A surface that mixes exposed hydrophobic side chains with charged ones poses a double problem: a binder has to cover the greasy part while leaving the charges either solvated or paired. The site studied here was of this kind, a mostly helical face of a sigma-70 family RNA polymerase sigma factor from Blautia, and the binder was a nanobody. All structures were predicted and all outcomes computed at the interface; nothing was measured.

Target sequence: MVILQAESAELHQNIAKLSEHEQFIIKSIYFEGMKQVELAKILGISKVRMSQKVSAILKKMRKMYEMG

Starting nanobody: QVQLVESGGGLVQAGGSLRLSCGASGTSGKFYYMGWYRQASGKQRELVASILSNGGTNYADSVKGRFTISRDNAKNTVYLQMNSLKPEDTAVYYCKAYLLGPYSITNYWGQGTQVTVSS

Residues are numbered sequentially along each chain, not by an antibody scheme. The target offered hydrophobic Phe24, Met34, Ile42 and Leu43, along with charged Glu20, Lys27, Glu32 and Lys41, and all three of the nanobody's CDR loops reached this surface. Each design was built on the running best and compared with it. Below, mutated residues always belong to the binder, and the partners they touched belong to the target.

The first design was Tyr33→Val, in CDR1, where the tyrosine lay against Phe24 and Ile42. Introducing this mutation raised the predicted affinity, and the design became the running best. Val33 kept both partners. Elsewhere, binder Leu47 reached target Lys41 and the backbone of binder Pro102 hydrogen-bonded to target Lys27, while binder Ser53 lost its bond to target Glu20. A compact side chain probably covered the same patch while letting neighbouring parts settle closer.

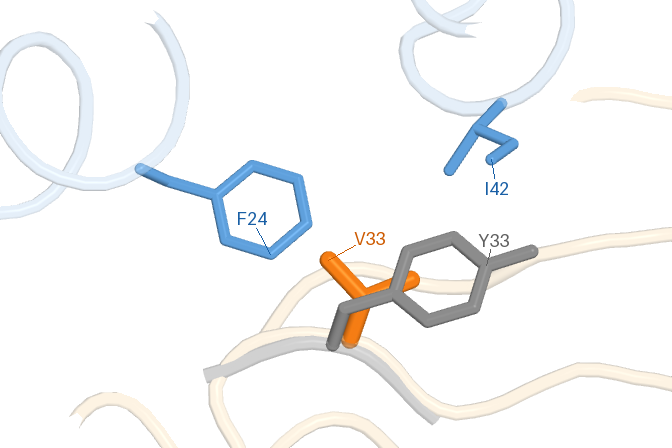
Tyr33→Val beside target Phe24 and Ile42, with the old side chain in gray, the new one in orange and target residues in blue. Dashes in these pictures mark polar contacts in a single prediction; the description keeps to bonds found in a majority of the models.

Ser50→Asp + Tyr103→Leu changed a CDR2 serine that hydrogen-bonded to the backbone of Ile42 and a CDR3 ring that rested on His12. Following these mutations, the complex showed impaired binding in the prediction, and they were dropped. The binder could not be placed reliably. Aspartate ordinarily cannot donate a hydrogen bond as serine does, and leucine lacks a flat ring, so either could have been responsible.

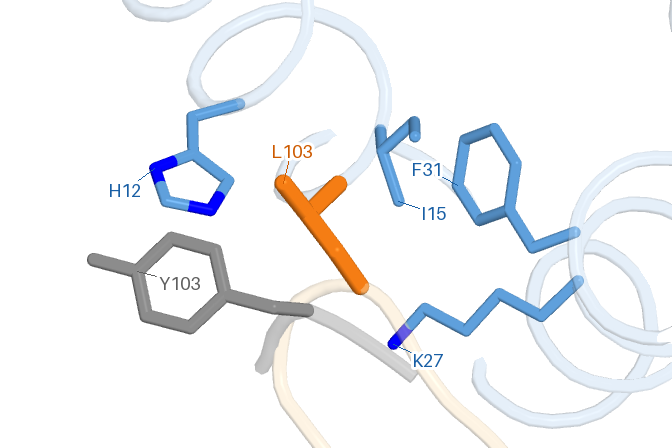
Tyr103→Leu with target His12, Ile15, Lys27 and Phe31.

Tyr32→Arg replaced a CDR1 residue that packed against Glu20, His21 and Phe24 and hydrogen-bonded to His21. This variant's predicted engagement with the target faded sharply, and the running best stood. No dependable binding geometry emerged. Although arginine might have paired with Glu20, its flexible, charged side chain was apparently a poor substitute for the phenol ring.

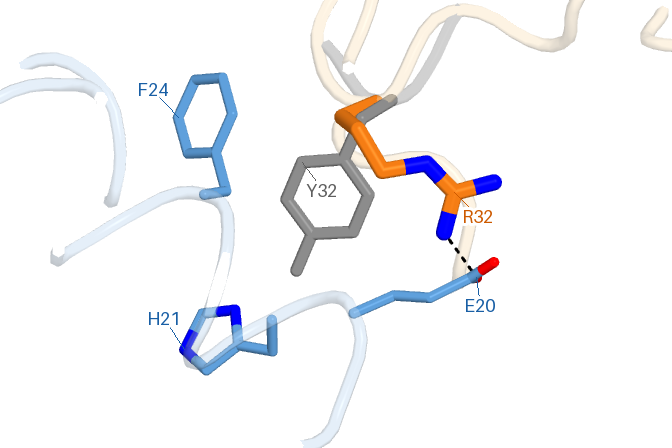
Tyr32→Arg with target Glu20, His21 and Phe24.

Next came Tyr32→Trp + Ser50→Pro + Asn58→Tyr + Tyr103→Val. Tyr32, Ser50 and Tyr103 had the partners just described, while Asn58 in CDR2 hydrogen-bonded to the Lys41 backbone and touched Gly44. When evaluated, this design was predicted to be a far looser binder than the running best, and it was set aside. Its placement was uncertain. Proline removes the serine hydroxyl and the larger rings may have crowded the interface, but the effects could not be separated.

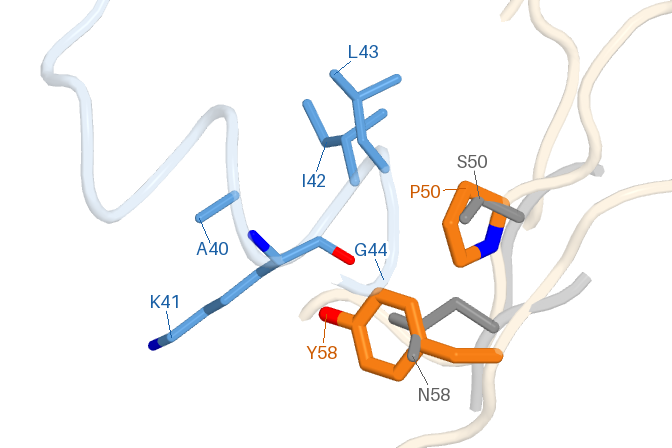
Asn58→Tyr + Ser50→Pro laid onto the earlier design's pose, beside the target stretch from Ala40 to Gly44.

Val33→Tyr + Asn54→Ser altered the valine lying on Phe24 and Ile42 and a CDR2 asparagine with no stable partner. The pair greatly weakened predicted affinity, so Val33 and Asn54 stayed. No trustworthy complex was obtained. Restoring tyrosine presumably surrendered the earlier gain, but the starting nanobody had docked with that tyrosine, so Ser54 may have added a cost that the contacts did not explain.

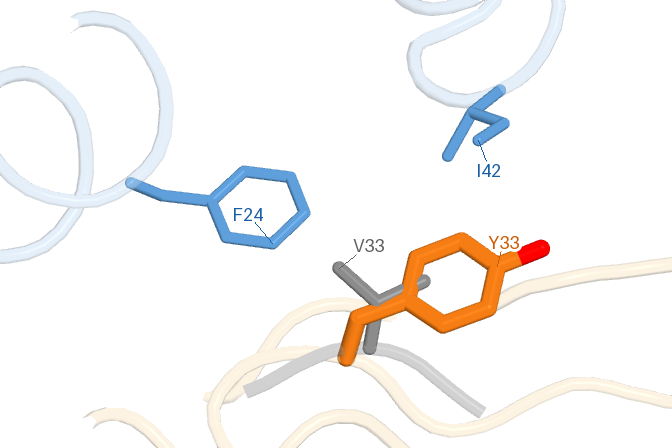
Val33→Tyr with target Phe24 and Ile42.

In Leu52→Tyr + Tyr103→Ser, the original CDR2 leucine touched Leu43 and the tyrosine touched His12. Introducing the pair lowered the computed affinity steeply, and neither mutation was kept. The binder's position was unresolved. A tyrosine may have been too bulky beside Leu43, or a serine too small to cover His12.

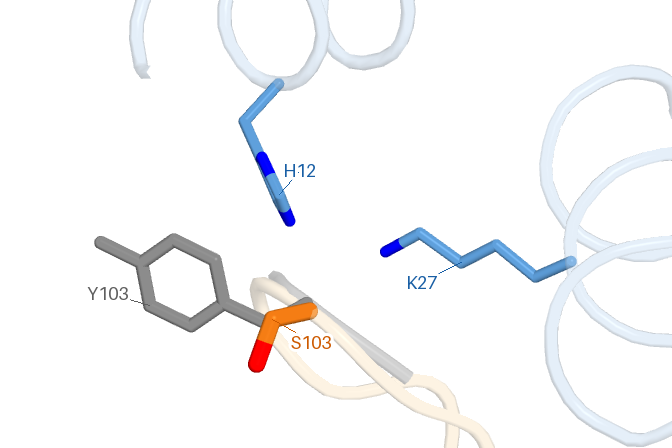
Tyr103→Ser with target His12 and Lys27.

Tyr32→Ser exchanged the ring that spanned Glu20, His21 and Phe24 for a short side chain, also bearing a hydroxyl. Following this mutation, the modelled complex showed severely impaired binding, and Tyr32 was retained. There was no reliable structure to inspect. A hydroxyl alone was seemingly insufficient, since serine has neither the reach nor the packing surface of tyrosine.

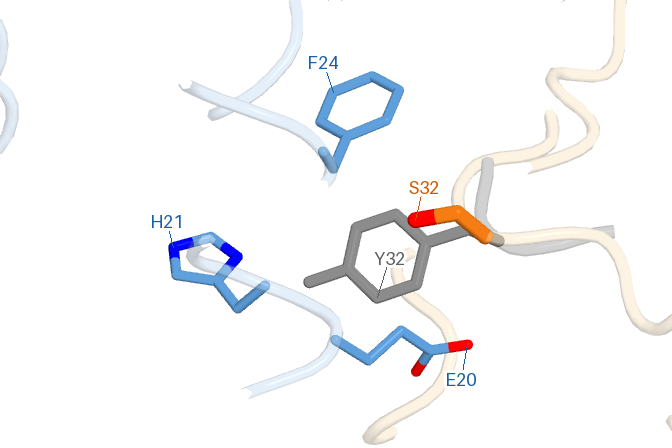
Tyr32→Ser with target Glu20, His21 and Phe24.

Tyr32→Met put a flexible, nonpolar chain in place of that same ring and its hydrogen bond to His21. The variant's predicted engagement faded, so the running best was unchanged. Met32 still touched Glu20 and Phe24 but lost His21, and binder Lys30 formed a salt bridge with target Glu20. The penalty was milder than with arginine or serine, suggesting that hydrophobic packing did part of tyrosine's job and that the His21 interaction also mattered.

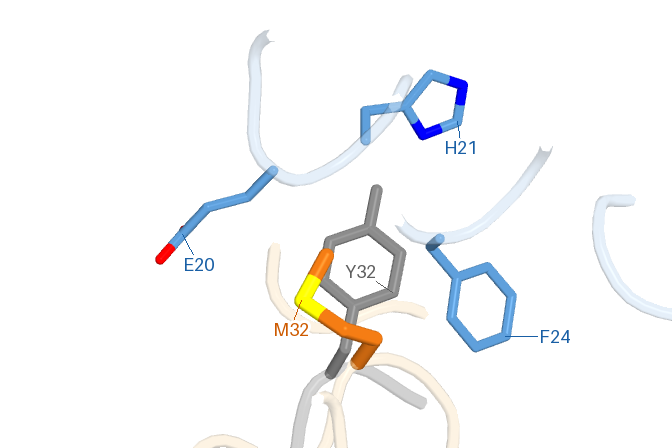
Tyr32→Met with target Glu20, His21 and Phe24.

Lys30→Ile + Ile105→Val involved a CDR1 lysine without a steady partner in the running best and a CDR3 isoleucine that lay against Phe24, Lys27 and Glu32, its backbone hydrogen-bonding to Glu32. On evaluation, the design was a tighter predicted binder and became the running best. Ile30 made no lasting contact. Val105 gave up packing against Glu32 but kept the other interactions, and binder Leu100 gained target Phe24. The smaller residue may have let CDR3 fit more closely, although neither mutation was tested alone.

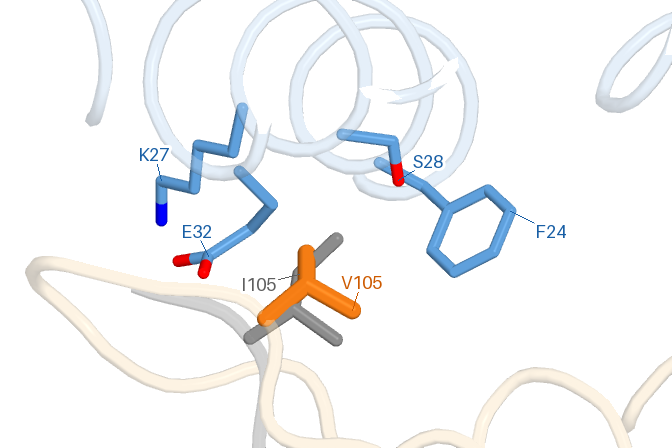
Ile105→Val with target Phe24, Lys27, Ser28 and Glu32.

Asn58→Gly + Tyr98→His + Leu100→Gly + Gly101→Pro changed the asparagine beside Lys41 and Gly44, together with part of CDR3. There, Tyr98 covered Phe24, Met34 and Ile42, Leu100 met Glu20, Gln23, Phe24 and Lys27, and the Gly101 backbone hydrogen-bonded to Lys27. The set weakened predicted affinity greatly and was discarded. No convincing arrangement was found. Stripping hydrophobic surface from around Phe24 was a plausible cause, as was constraining the loop with proline.

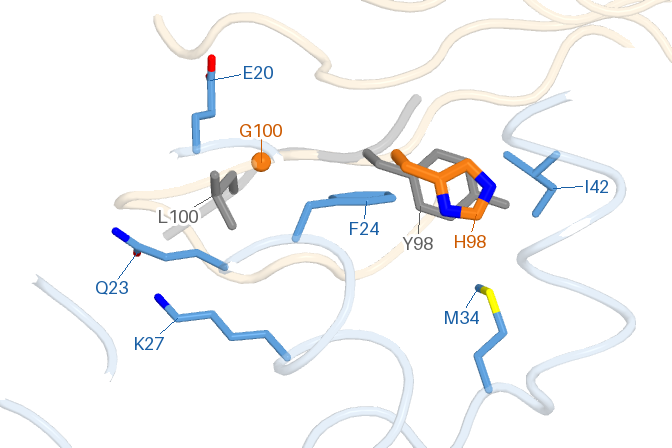
Tyr98→His + Leu100→Gly with target Glu20, Gln23, Phe24, Lys27, Met34 and Ile42.

Before Leu52→Ile + Ser53→Arg + Tyr103→Phe + Asn107→Gly, Leu52 only grazed Leu43, Tyr103 rested on His12, and Ser53 in CDR2 and Asn107 in CDR3 had no consistent partners. Introducing these mutations raised the predicted affinity, and all were carried forward. Ile52 now sat against Leu43, Arg53 formed a salt bridge with Glu20, Phe103 kept His12, and Gly107 remained unengaged. Closer packing and the new charge pair were the likely contributors, though their shares were unknown. The His12 contact evidently needed no hydroxyl.

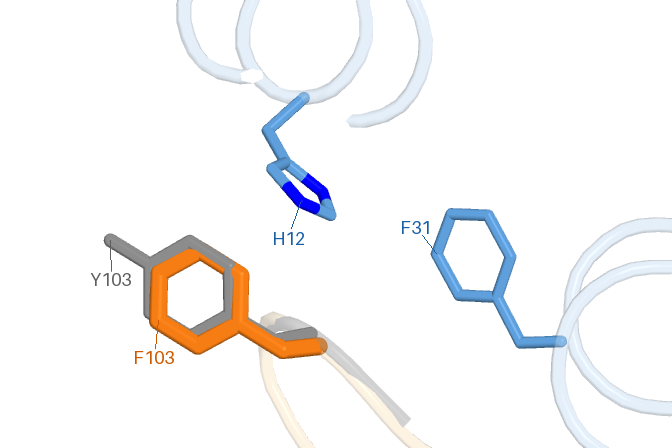
Tyr103→Phe with target His12 and Phe31.

Gly56→Ser added a small side chain at a CDR2 position that had no regular contact with the target. Following the mutation, the complex showed essentially unchanged predicted binding, and the running best kept glycine. Ser56 found no partner either, probably because it lay too far from the target.

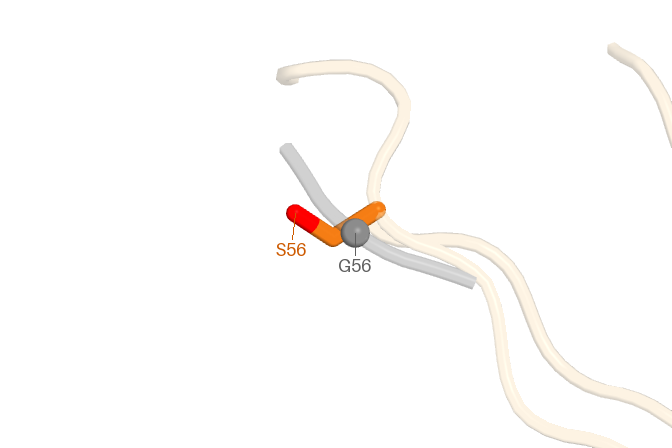
Gly56→Ser, with no target residue near enough to be drawn.

Phe31→Val + Thr106→Ser trimmed one binder residue in CDR1 and another in CDR3, neither in steady contact. The variant's modelled engagement remained about level, and it was not adopted. The new side chains stayed off the target. Binder Ile30 picked up target Glu20 and binder Leu100 picked up target Lys27, but these contacts apparently added little.

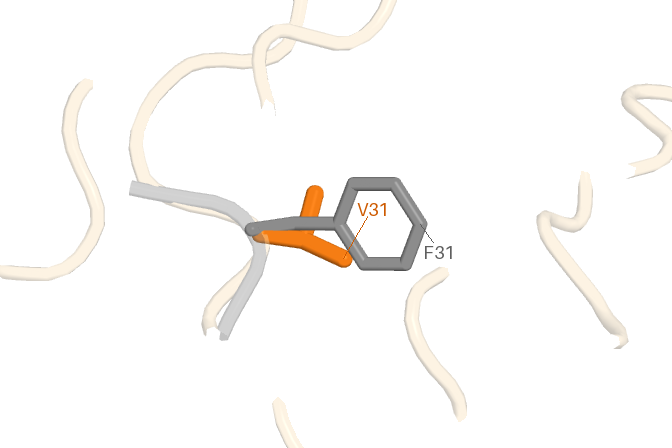
Binder Phe31→Val, with no target residue close enough to show.

Ser28→Thr + Asn58→Asp changed an unengaged CDR1 serine and the asparagine that hydrogen-bonded to the Lys41 backbone and touched Gly44. The resulting binder was computed to be about as tight as the running best, which stayed in place. Thr28 had no partner, and Asp58 kept Gly44 but lost the hydrogen bond. That bond was perhaps worth little, or its loss was offset by placing a negative charge near Lys41.

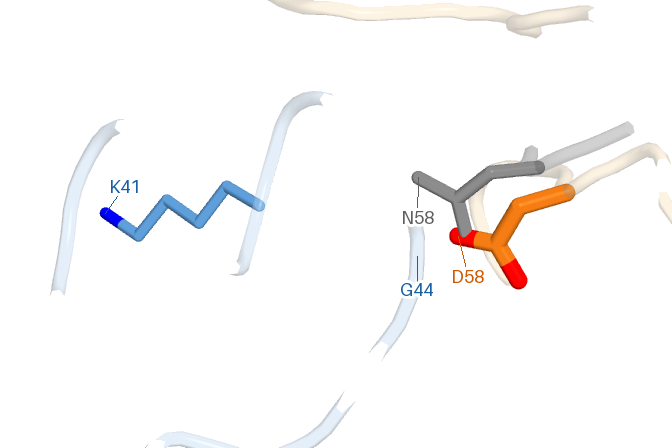
Asn58→Asp with target Lys41 and Gly44.

Ile30→Phe + Tyr32→Pro + Val33→Leu + Tyr98→Asn altered an isoleucine that just brushed Glu20 and residues surrounding Phe24. Of these, Tyr32 also met Glu20 and His21, Val33 met Ile42, and Tyr98 met Met34 and Ile42. Introducing the set lowered predicted affinity by a large margin, and it was rejected. The binder had no well-defined placement. Losing both tyrosine rings probably uncovered the hydrophobic patch, and proline may also have distorted CDR1.

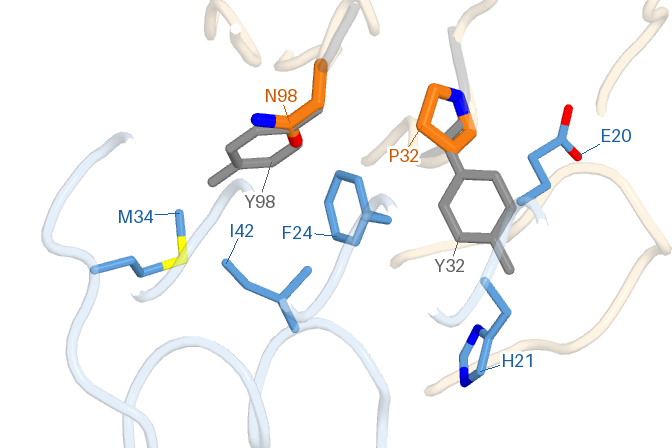
Tyr32→Pro + Tyr98→Asn laid onto the earlier design's pose, with target Glu20, His21, Phe24, Met34 and Ile42.

In Ile30→Lys + Ile52→Val + Leu100→Asp + Pro102→Asp, the outgoing Ile30 skimmed Glu20 and Ile52 touched Leu43. Leu100 lay across Glu20, Gln23 and Phe24, and the Pro102 backbone hydrogen-bonded to Lys27. Following these mutations, predicted binding was badly impaired, and the running best held. The new contacts could not be read with confidence. Asp100 would have put a carboxylate beside acidic Glu20 and nonpolar Phe24, a likely mismatch, while removing proline may have loosened CDR3.

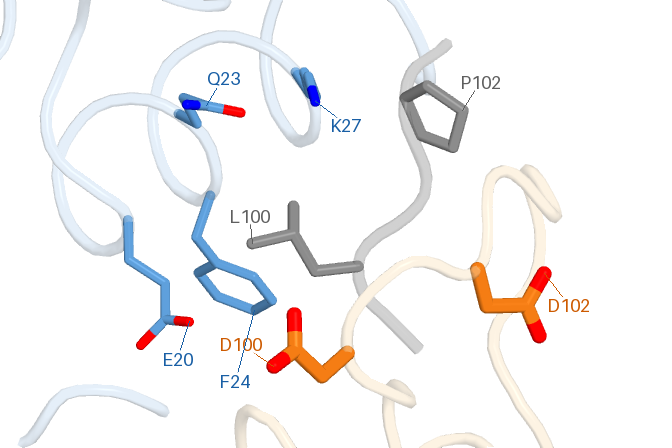
Leu100→Asp + Pro102→Asp laid onto the earlier design's pose, with target Glu20, Gln23, Phe24 and Lys27.

Asn54→Asp placed a charge at a CDR2 position without a persistent partner. This variant's engagement was predicted to remain steady, and asparagine was kept. Asp54 likewise made no stable contact, so a side chain of nearly the same shape was presumably easy to accommodate.

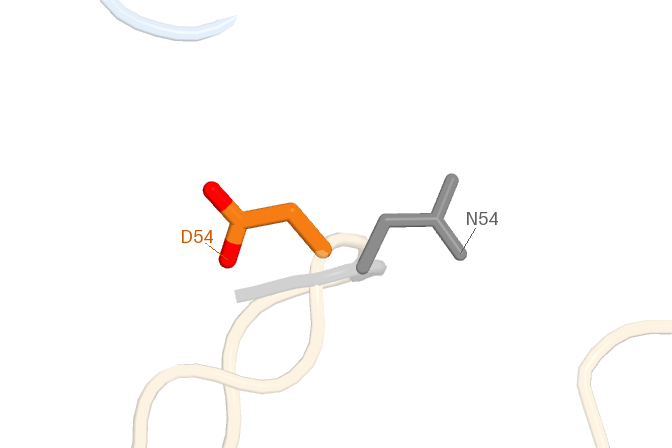
Asn54→Asp, with no target residue within drawing distance.

Gly29→Asp + Phe31→Val changed CDR1 residues that had no sustained contact with the target. The pair left predicted affinity about as it was and was not taken forward. Neither new residue engaged the target. Binder Ile30 and Leu100 again gained target Glu20 and Lys27, respectively, hinting that Val31, shared with the earlier design, shifted the loops without a net benefit.

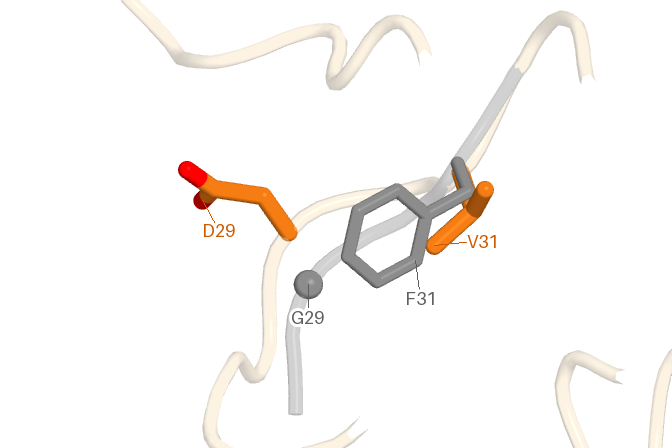
Binder Gly29→Asp + Phe31→Val, with no target residue near enough to appear.

The best design overall carried Lys30→Ile + Tyr33→Val + Leu52→Ile + Ser53→Arg + Tyr103→Phe + Ile105→Val + Asn107→Gly. It was predicted to bind far better than the starting nanobody, and its interface was modelled with confidence.

Final sequence: QVQLVESGGGLVQAGGSLRLSCGASGTSGIFYVMGWYRQASGKQRELVASIIRNGGTNYADSVKGRFTISRDNAKNTVYLQMNSLKPEDTAVYYCKAYLLGPFSVTGYWGQGTQVTVSS

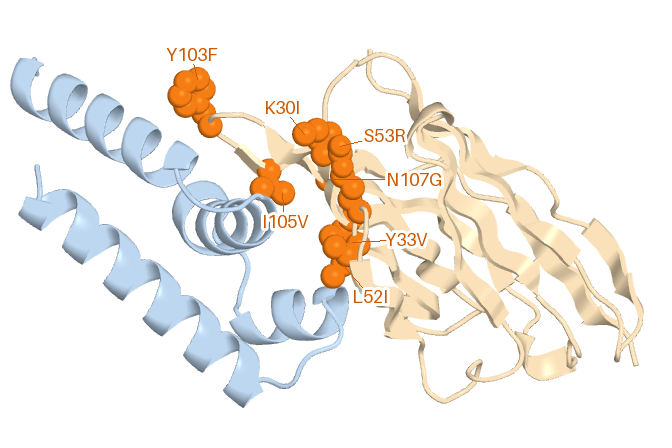
The whole final complex, with the target in pale blue, the binder in pale orange and side chains that differ from the start as orange spheres.

The predictions favored a close hydrophobic enclosure of target Phe24, built from binder Tyr32, Val33, Tyr98, Leu100 and Val105. Single mutations gave the clearest evidence: position 32 preferred tyrosine, which both packed and hydrogen-bonded to target His21, whereas position 33 preferred compact valine to tyrosine. Support for an aromatic ring at 98, leucine at 100 and valine at 105 came only from combined mutations.

Around that centre, the favored design set binder Ile52 against target Leu43, paired binder Arg53 with target Glu20, and kept an aromatic ring at 103 on target His12, though these mutations arrived together. It also preserved hydrogen bonds between binder Ser50 and the target's Ile42 backbone, and between the CDR3 backbone and target Lys27 and Glu32. Binder positions 28, 29, 31, 56, 58 and 106 each tolerated some change, as did position 54 when given aspartate. The predictions argued against replacing Tyr32 and, less directly, against aspartate or proline at 50, nonaromatic residues at 103, and small or polar substitutes for the hydrophobic side chains at 98 and 100.